# An antibody Fv against a Streptomyces DUF4303 domain-containing protein

## The covered surface

The binder covers two helical stretches of its target, along with a strand and the short loop leading into the second helix. The surface mixes exposed hydrophobic side chains with several acidic ones. The target is a DUF4303 domain-containing protein from Streptomyces, and the sequence may represent just one domain of it. All structures and outcomes here are computed, and none rests on a binding measurement.

Target sequence: MSFDWAGLEQAVQDQLTGFVRRMRAEHPDDRLYAAALHAFHAETGSVIAWPLVGVAGERAVASAAGDRFTPGELRWSPADWPWQLDPGPAEDAWAARLEEAATADGGRRWEPVHARYLRTVVPPCPWARAPAS

Starting Fv: VH: EVQLQESGPSLVKPSQTLSLTCSVTGDSFIYYYLSWIRKFPGNKLEYMGYIKYNGSTEYHPSLKSRISITRDTSKNQHYLQLSSVTTEDTATYYCANSRMEYWGEGTLVTVSA VL: DIVLTQSPATLSVTPGDSVSLSCRASQSVLKLLHWYQQKSHESPRLLIKYASTLMSGIPSRFSGSGSGTDFTLSINSVETEDFGMYFCQQSFSYLFTFGGGTKLEIK

Modelled complex:
């Protein structure tokens, strides 16, 4: 299998860093404390979707919590953060090439390819303990 | 929900620059790439280009020398400029998010002497 | 450039008929083929993404199939609101391209 894993990892990293830079530029009065990929979907072993990127700012998360939540409840919940980046065509093309690789050879490649994909985009809680930036 | 609306002049003379604005409202917490698409008389659709959240752009190769897509993040507006227009640029112009799930209403631009 | 060829150019049917619209790509686009509907004086509306995923709010009489180079949009039991133009679009590689469209009209 010759899938371009280095390219995938770079694409993920470029997306994360680019969105963090955009959020710093648009919200200079907020303290950003986390960024994460989330919203993965693989229901039947035949579909790979590119995740959303969330970015958390202290003021933005507190404001989004409002009366419904404590700030602590949202602090490490990427899906509930107010600043989200939806994937675009380039990310969709990466997901489609990866899905093709994972479903090749009659689907025998699914488990190892999908497991490596998950290690690339959903590392166990690297963002859960991020210090103040 | 994201809402998009195009605005700008409906008539442009040949050799001038066509300038359109896309105003984006609605779900301000989700960022998208912003695309421009046009529909010619005769129902042909052409993808013109996009601008990403980080400001980088990709353009239709045949338009690359004449097109500029830019944005003003403080106004949540995106701009299309197409220079040196001819009557062949007469079309309805749309802005859309990167996956073209949300489209503006479209604005007809006629290029005529 | 990836050329998308749609056929037929026009399809005349009576409400209640079931129809299939074809889109053929000049090279494989994997599943990155999308279907749009455009009625007179309206903006395009995305019906189906990634060849077969029906968008929220689109009636279940619409379905899509195919991968690679050959794709089909199917409408079971056409209703009067379904008449209009149908376009396929690929997002596999830049430049993104559209098919020439199929006009679905009342017989």
């Amino acid at each position: 299998m010759s899938f371009d894993w280095a390219g995938l990892e770079q694409a993920v990293q470029d997306q994360l860093t680019g969105f963090v830079r955009r959020m710093r530029a648009e919200h200079p009065d907020d303290r950003l404390y986390a960024a994460a990929l989330h919203a993965f979907h693989a229901e039947t072993g035949s579909v790979i979707a590119w995740p959303l990127v969330g970015v958390a700012g202290e003021r933005a998360v507190a404001s989004a919590a409002g009366d419904r939540f404590t700030p602590g409840e949202l602090r490490w919940s990427p899906a509930d953060w107010p600043w989200q980046l939806d994937p675009g065509p380039a990310e969709d093309a990466w997901a489609a090439r990866l899905e093709e690789a994972a479903t090749a050879d009659g689907g025998r490649r699914w488990e190892p390819v999908h497991a490596r994909y998950l290690r690339t985009v959903v590392p166990p809680c690297p963002w859960a303990r991020a210090p103040a930036s | 929900e994201v809402q998009l609306q195009e605005s700008g002049p409906s008539l442009v003379k040949p050799s001038q620059t066509l300038s359109l604005t896309c105003s984006v409202t609605g779900d301000s917490f989700i960022y998208y790439y912003l695309s421009w698409i046009r529909k010619f008389p005769g129902n042909k659709l052409e993808y013109m280009g996009y601008i990403k959240y980080n400001g980088s752009t990709e353009y239709h190769p045949s338009l690359k020398s004449r097109i500029s897509i830019t944005r003003d993040t403080s106004k949540n507006q995106h701009y299309l400029q197409l220079s040196s227009v001819t009557t062949e640029d007469t079309a309805t112009y749309y802005c859309a998010n990167s996956r073209m799930e949300y489209w503006g209403e479209g604005t007809l631009v006629t290029v005529s002497a | 450039d990836i050329v998308l060829t749609q056929s037929p150019a026009t399809l005349s049917v009576t409400p209640g008929d079931s129809v299939s619209l074809s889109c053929r790509a000049s090279q494989s686009v994997l599943k990155l083929l999308h279907w749009y509907q455009q009625k007179s004086h309206e903006s395009p509306r995305l019906l189906i993404k990634y060849a077969s995923t029906l968008m929220s709010g689109i009636p279940s009489r619409f379905s899509g199939s195919g991968s690679g180079t050959d794709f089909t949009l199917s409408i079971n039991s056409v209703e009067t609101e379904d008449f209009g133009m149908y376009f396929c679009q690929q997002s596999f590689s830049y430049l993104f391209t559209f098919g020439g469209g199929t006009k679905l009209e009342i017989k």

Numbering is sequential along each chain and follows no antibody scheme. In the starting model, heavy Y53 lies against target G18, F19 and L85. Heavy Y33, heavy S98 and light F96 gather around target P89, heavy R99 pairs with target D86 and D92, and light L30, K31 and L32 follow the second helix. Each variant is made from the incumbent, the best design so far, and compared with it.

## CDR-H1 and the light-chain loops

Predicted affinity class for heavy F29I with light Y50K and S91F: compromised. In the incumbent, light Y50 rests on target D92 and hydrogen-bonds to it, while heavy F29 only grazes target Q84 and light S91 grazes target P89. The variant has no reliable pose. Lysine could in principle pair with the aspartate, but it gives up the ring's packing. That may be the cost, although the three mutations cannot be separated.

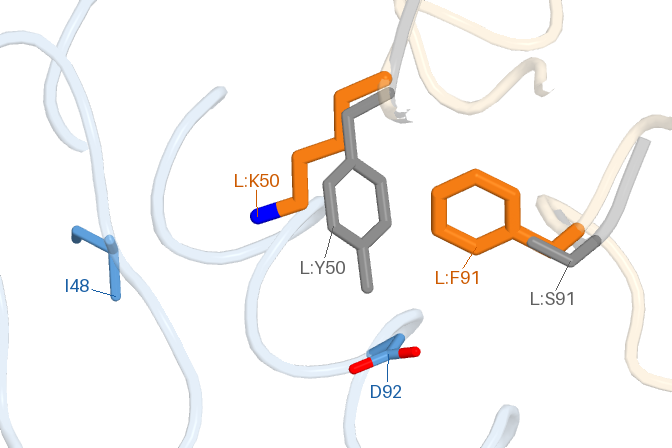
Light Y50K and S91F are laid onto the earlier pose near target I48 and D92, with old side chains gray, new ones orange and target residues blue. Here and below, any dashes link polar atoms that lie close in one sampled model; the description keeps to bonds found in a majority of the models.

Heavy F29M is annotated as making the binder bind about the same in the prediction. Methionine settles against target Q84 and D86, where phenylalanine only brushes Q84. Elsewhere, heavy S98 gains a hydrogen bond to target D86, heavy Y53 meets target R22, and light K31 packs against target E99. The added contacts bring no clear benefit, and the starting design remains the incumbent.

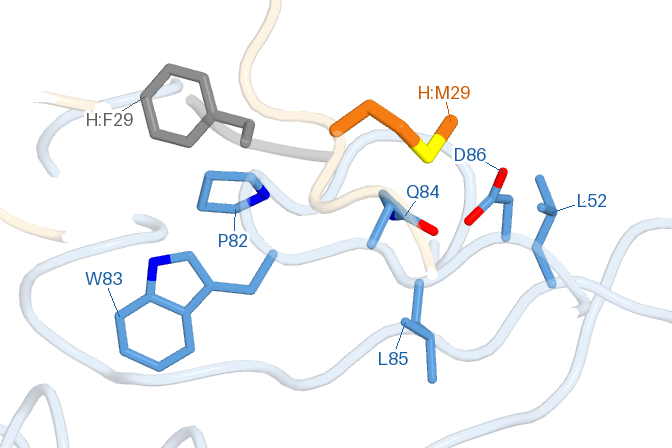
Heavy F29M is shown with target L52 and the stretch from P82 to D86.

Our model suggests that light L30P, L32F and S91N together severely hinder recognition of the target. In the incumbent, light L30 covers target A96, R97 and E100, light L32 covers target D92, A93 and A96, and light S91 scarcely reaches target P89. The variant cannot be placed with confidence. Proline may distort CDR-L1, or phenylalanine may crowd the helix, but no single mutation can be blamed.

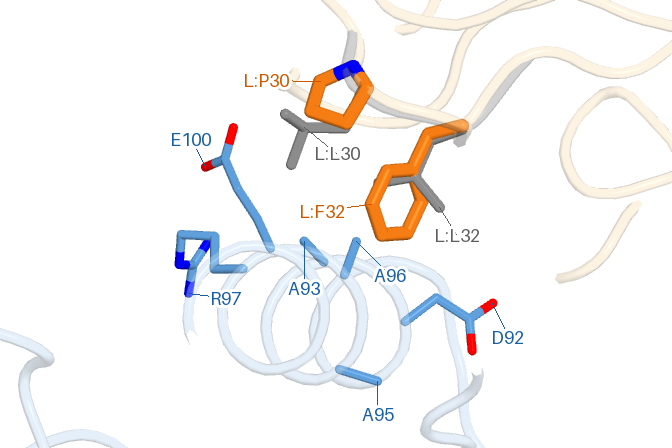
Light L32F and L30P are overlaid on the earlier pose beside target D92, A93, A96, R97 and E100.

## Around target D92 and A96

Heavy F29I and S98Y with light F92L seem to enhance predicted affinity. Serine at heavy 98 touches only target P89, whereas tyrosine spreads across G88, P89 and D92 and hydrogen-bonds to D92. Heavy I29 makes no lasting contact, and light L92 skims target A93 just as phenylalanine does. Heavy Y50 also gains contact with target P89, and heavy Y53 with target R22.

The new tyrosine is a plausible contributor, since a ring suits a flat glycine-proline surface and a hydroxyl suits a carboxylate, but no variant isolates it. All three mutations are carried forward in the new incumbent.

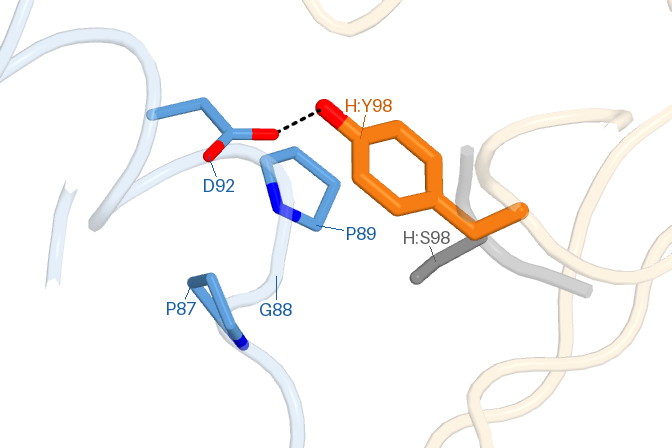
Heavy S98Y is shown with target P87, G88, P89 and D92.

Swapping in light L32R is expected to leave a far weaker binder. The incumbent's leucine sits on target A96, and with arginine no dependable pose emerges. Although acidic residues lie nearby, the immediate partner is a small nonpolar patch, which probably accommodates a long charged side chain poorly. Leucine stays.

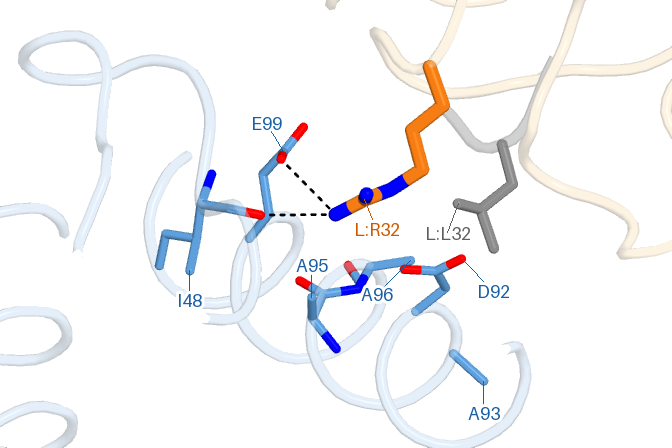
Light L32R is shown with target I48, D92, A96 and E99 among its neighbours.

## The heavy-chain loops

With heavy Y53M, the binder's computed affinity falls sharply. The tyrosine spans target G18, F19 and R22 on the first helix and L85 on the strand, while the methionine variant has no trustworthy placement. A flexible side chain, though hydrophobic, apparently cannot replace a broad ring that bridges these two elements. The mutation is dropped.

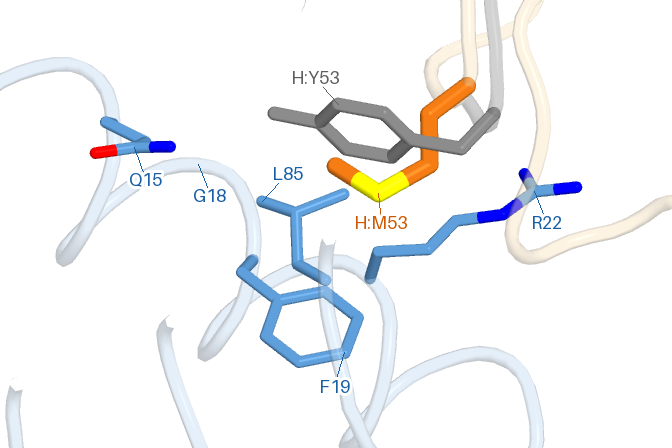
Heavy Y53M is shown with target Q15, G18, F19, R22 and L85.

Predicted affinity class for heavy Y31L: essentially unaltered. Tyrosine lies against target F19, M23 and W83, and leucine keeps no persistent contact. Losing this packing costs little, which suggests that it contributes less than its appearance implies. The incumbent is unchanged.

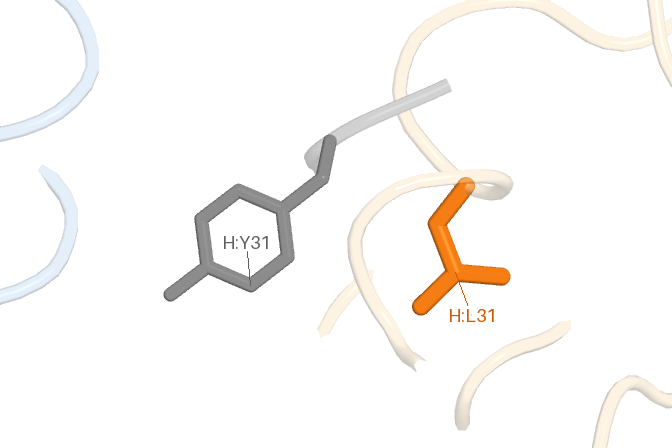
Heavy Y31L is shown with the old binder laid onto the new pose and no target residue close enough to draw.

The computed annotation for heavy Y32M is that the binder binds much as before. Neither side chain holds a stable contact with the target. Heavy Y53 gains a hydrogen bond to the backbone of target F19, while heavy R99 loses its packing against target P87. These shifts may be minor or may cancel, and the mutation is not kept.

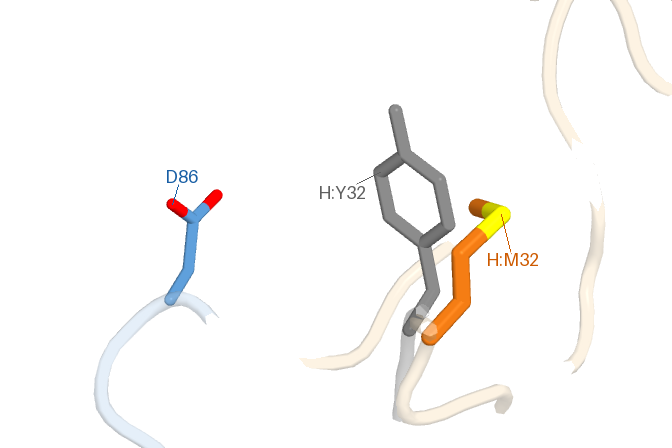
Heavy Y32M is shown near target D86.

Our model suggests that heavy Y33S greatly hinders recognition. The tyrosine covers target G88 and P89, and the serine variant finds no convincing pose. Glycine leaves the backbone exposed and proline offers a nonpolar ring, so both suit an aromatic partner. Serine is probably too small to cover them, and tyrosine stays.

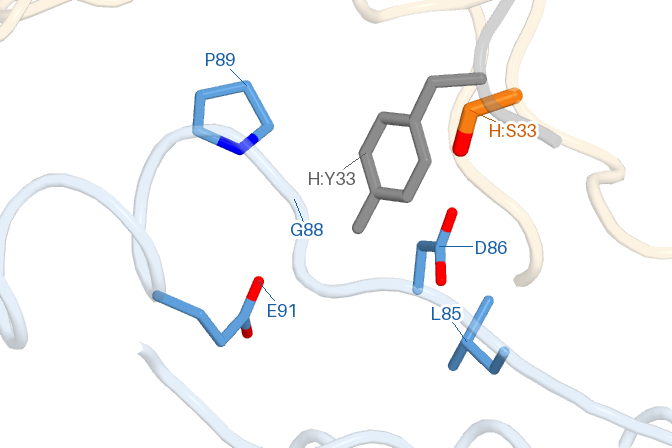
Heavy Y33S is shown with target L85, D86, G88, P89 and E91.

Heavy R99F seems to diminish predicted affinity drastically. In the incumbent, arginine forms a salt bridge with target D92, lies against P87 and hydrogen-bonds to the P87 backbone. The variant's binding geometry is unresolved. Phenylalanine has neither a charge nor side-chain hydrogen-bond donors, a likely mismatch for this acidic spot, and it is not adopted.

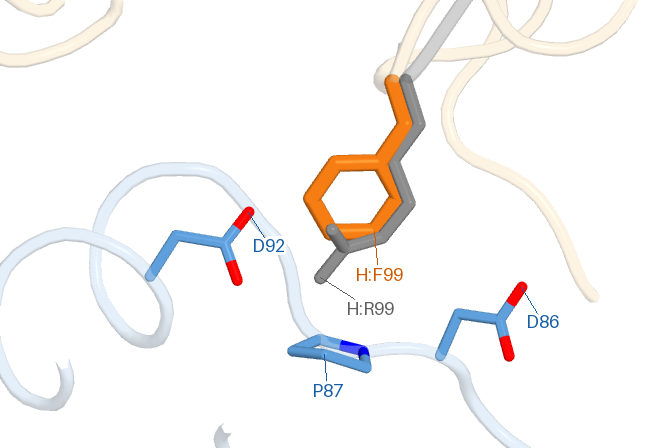
Heavy R99F is superposed on the earlier pose beside target D86, P87 and D92.

## The light-chain side and CDR-H1

Swapping in heavy Y32G with light L32Y and L92P is predicted to leave a much weaker binder. Of the replaced residues, only light L32 has a firm contact, with target A96. Heavy Y32 has no steady partner, and light L92 just reaches target A93. No reliable pose is available for the variant. Glycine and proline could each alter a loop, so the cause remains open. Still, every variant that replaces light L32 with something larger fares badly, consistent with limited room against the helix.

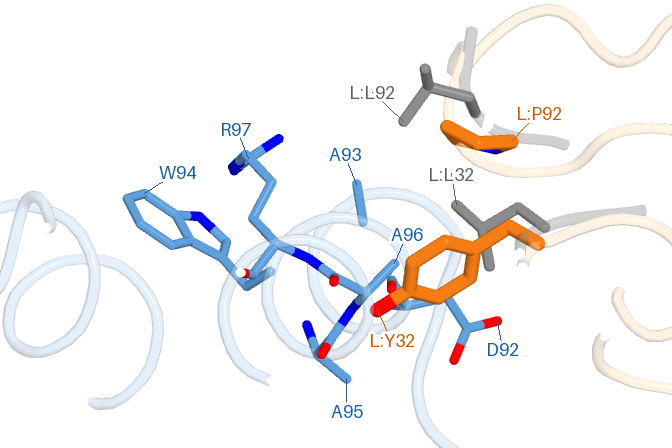
Light L32Y and L92P are laid onto the earlier pose along target D92 to R97.

When the binder is modified by light F96T, its modelled affinity drops steeply. Phenylalanine contacts target P89 from the light-chain side, and the threonine variant cannot be positioned reliably. The short polar side chain probably leaves a gap in the aromatic enclosure around the proline. The incumbent stands.

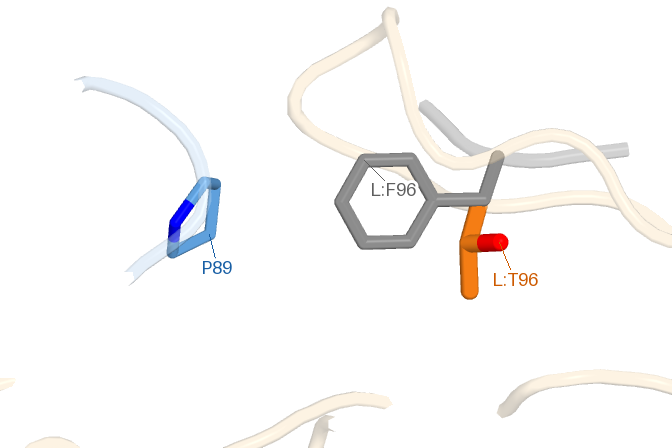
Light F96T is shown with target P89.

## The heavy chain along the target's strand and loop

Predicted affinity class for heavy M100G: improved. Neither methionine nor glycine engages the target consistently, so the effect appears indirect. Heavy I30 gains packing against target M23, light Y50 gains packing against target D92, and heavy Y53 hydrogen-bonds to the backbone of target F19. Heavy R99 loses its packing against target P87. Removing the side chain may let CDR-H3 and the neighbouring loops settle differently. This variant becomes the incumbent.

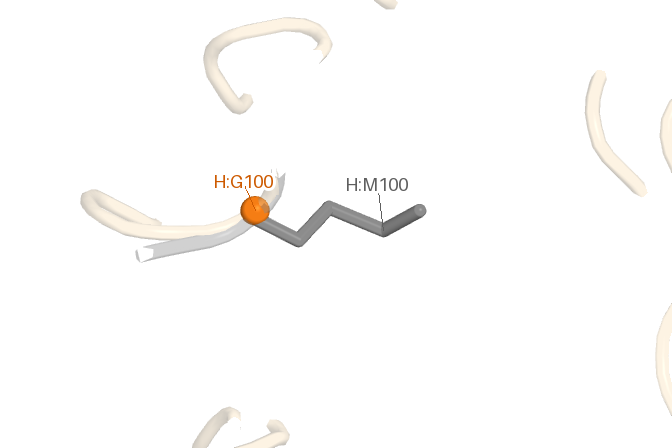
Heavy M100G is shown with no target residue near enough to draw.

Heavy Y50F is annotated as making the binder bind worse in the model. Both rings lie against target P89, and the only contact lost is the hydrogen bond from heavy Y53 to the backbone of target F19. That bond also appears with heavy Y32M, without a clear benefit, so the contacts do not fully explain why the hydroxyl matters. Tyrosine is retained.

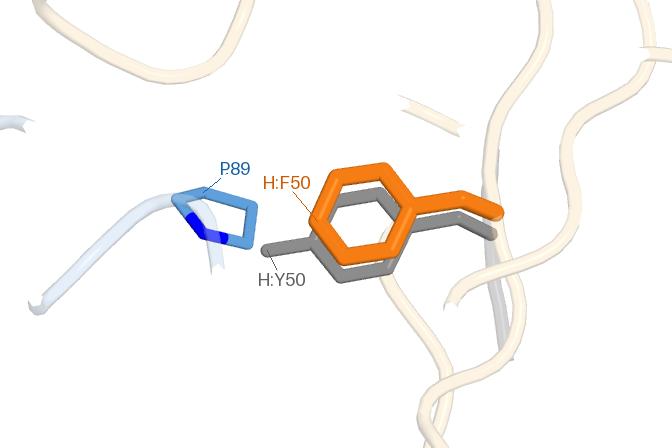
Heavy Y50F is shown with target P89.

Our model suggests that heavy Y31R enhances recognition of the target. Tyrosine faces target F19, M23 and W83, whereas arginine runs along Q84, L85 and D86, forming both a salt bridge and a backbone-to-backbone hydrogen bond with D86. Heavy I30 gains packing against target F19, heavy Y32 against target D86, and heavy R99 against target P87. In exchange, heavy Y53 and R99 lose their hydrogen bonds to the target backbone, and light Y50 loses its packing against target D92.

Since leucine at this position makes little difference in an earlier incumbent, the gain probably comes from the new interactions and not simply from removing tyrosine. The mutation is carried forward.

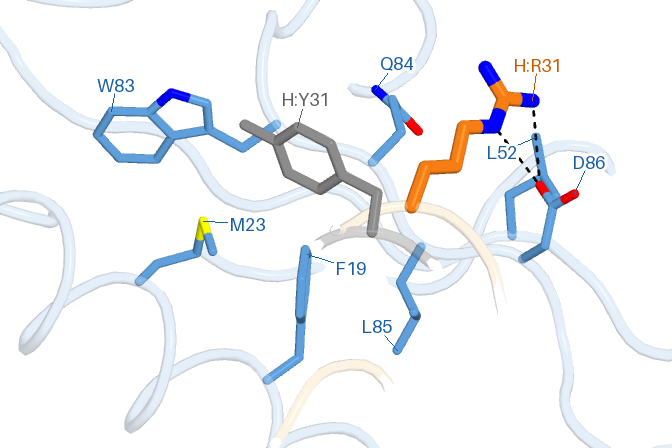
Heavy Y31R is shown with target F19, M23, L52 and W83 to D86.

## The whole interface

The best design overall carries heavy F29I, Y31R, S98Y and M100G with light F92L. It is predicted to bind far better than the starting Fv, and its interface is modelled with confidence.

Final Fv: VH: EVQLQESGPSLVKPSQTLSLTCSVTGDSIIRYYLSWIRKFPGNKLEYMGYIKYNGSTEYHPSLKSRISITRDTSKNQHYLQLSSVTTEDTATYYCANYRGEYWGEGTLVTVSA VL: DIVLTQSPATLSVTPGDSVSLSCRASQSVLKLLHWYQQKSHESPRLLIKYASTLMSGIPSRFSGSGSGTDFTLSINSVETEDFGMYFCQQSLSYLFTFGGGTKLEIK

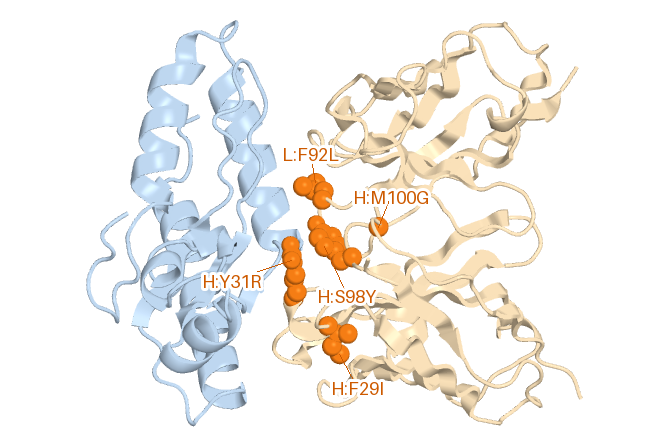
The final complex is shown with the target pale blue, the binder pale orange and the side chains that differ from the start as orange spheres.

The predictions favor an aromatic enclosure around target G88 and P89, built from heavy Y33, Y50 and Y98 and light F96, although heavy Y98 is introduced only alongside other mutations. They favor arginine at heavy 31 and 99, facing target D86 and D92 respectively. On either side, they favor tyrosine at heavy 53 to bridge the first helix and the strand, and leucine at light 32 against target A96. Glycine at heavy 100 appears to help indirectly.

The changes to avoid, by these predictions, are small polar replacements for the rings around target P89, loss of the ring at heavy 53 or the hydroxyl at heavy 50, and an uncharged ring at heavy 99. At light 32, arginine is disfavored, and bulky aromatics may be as well.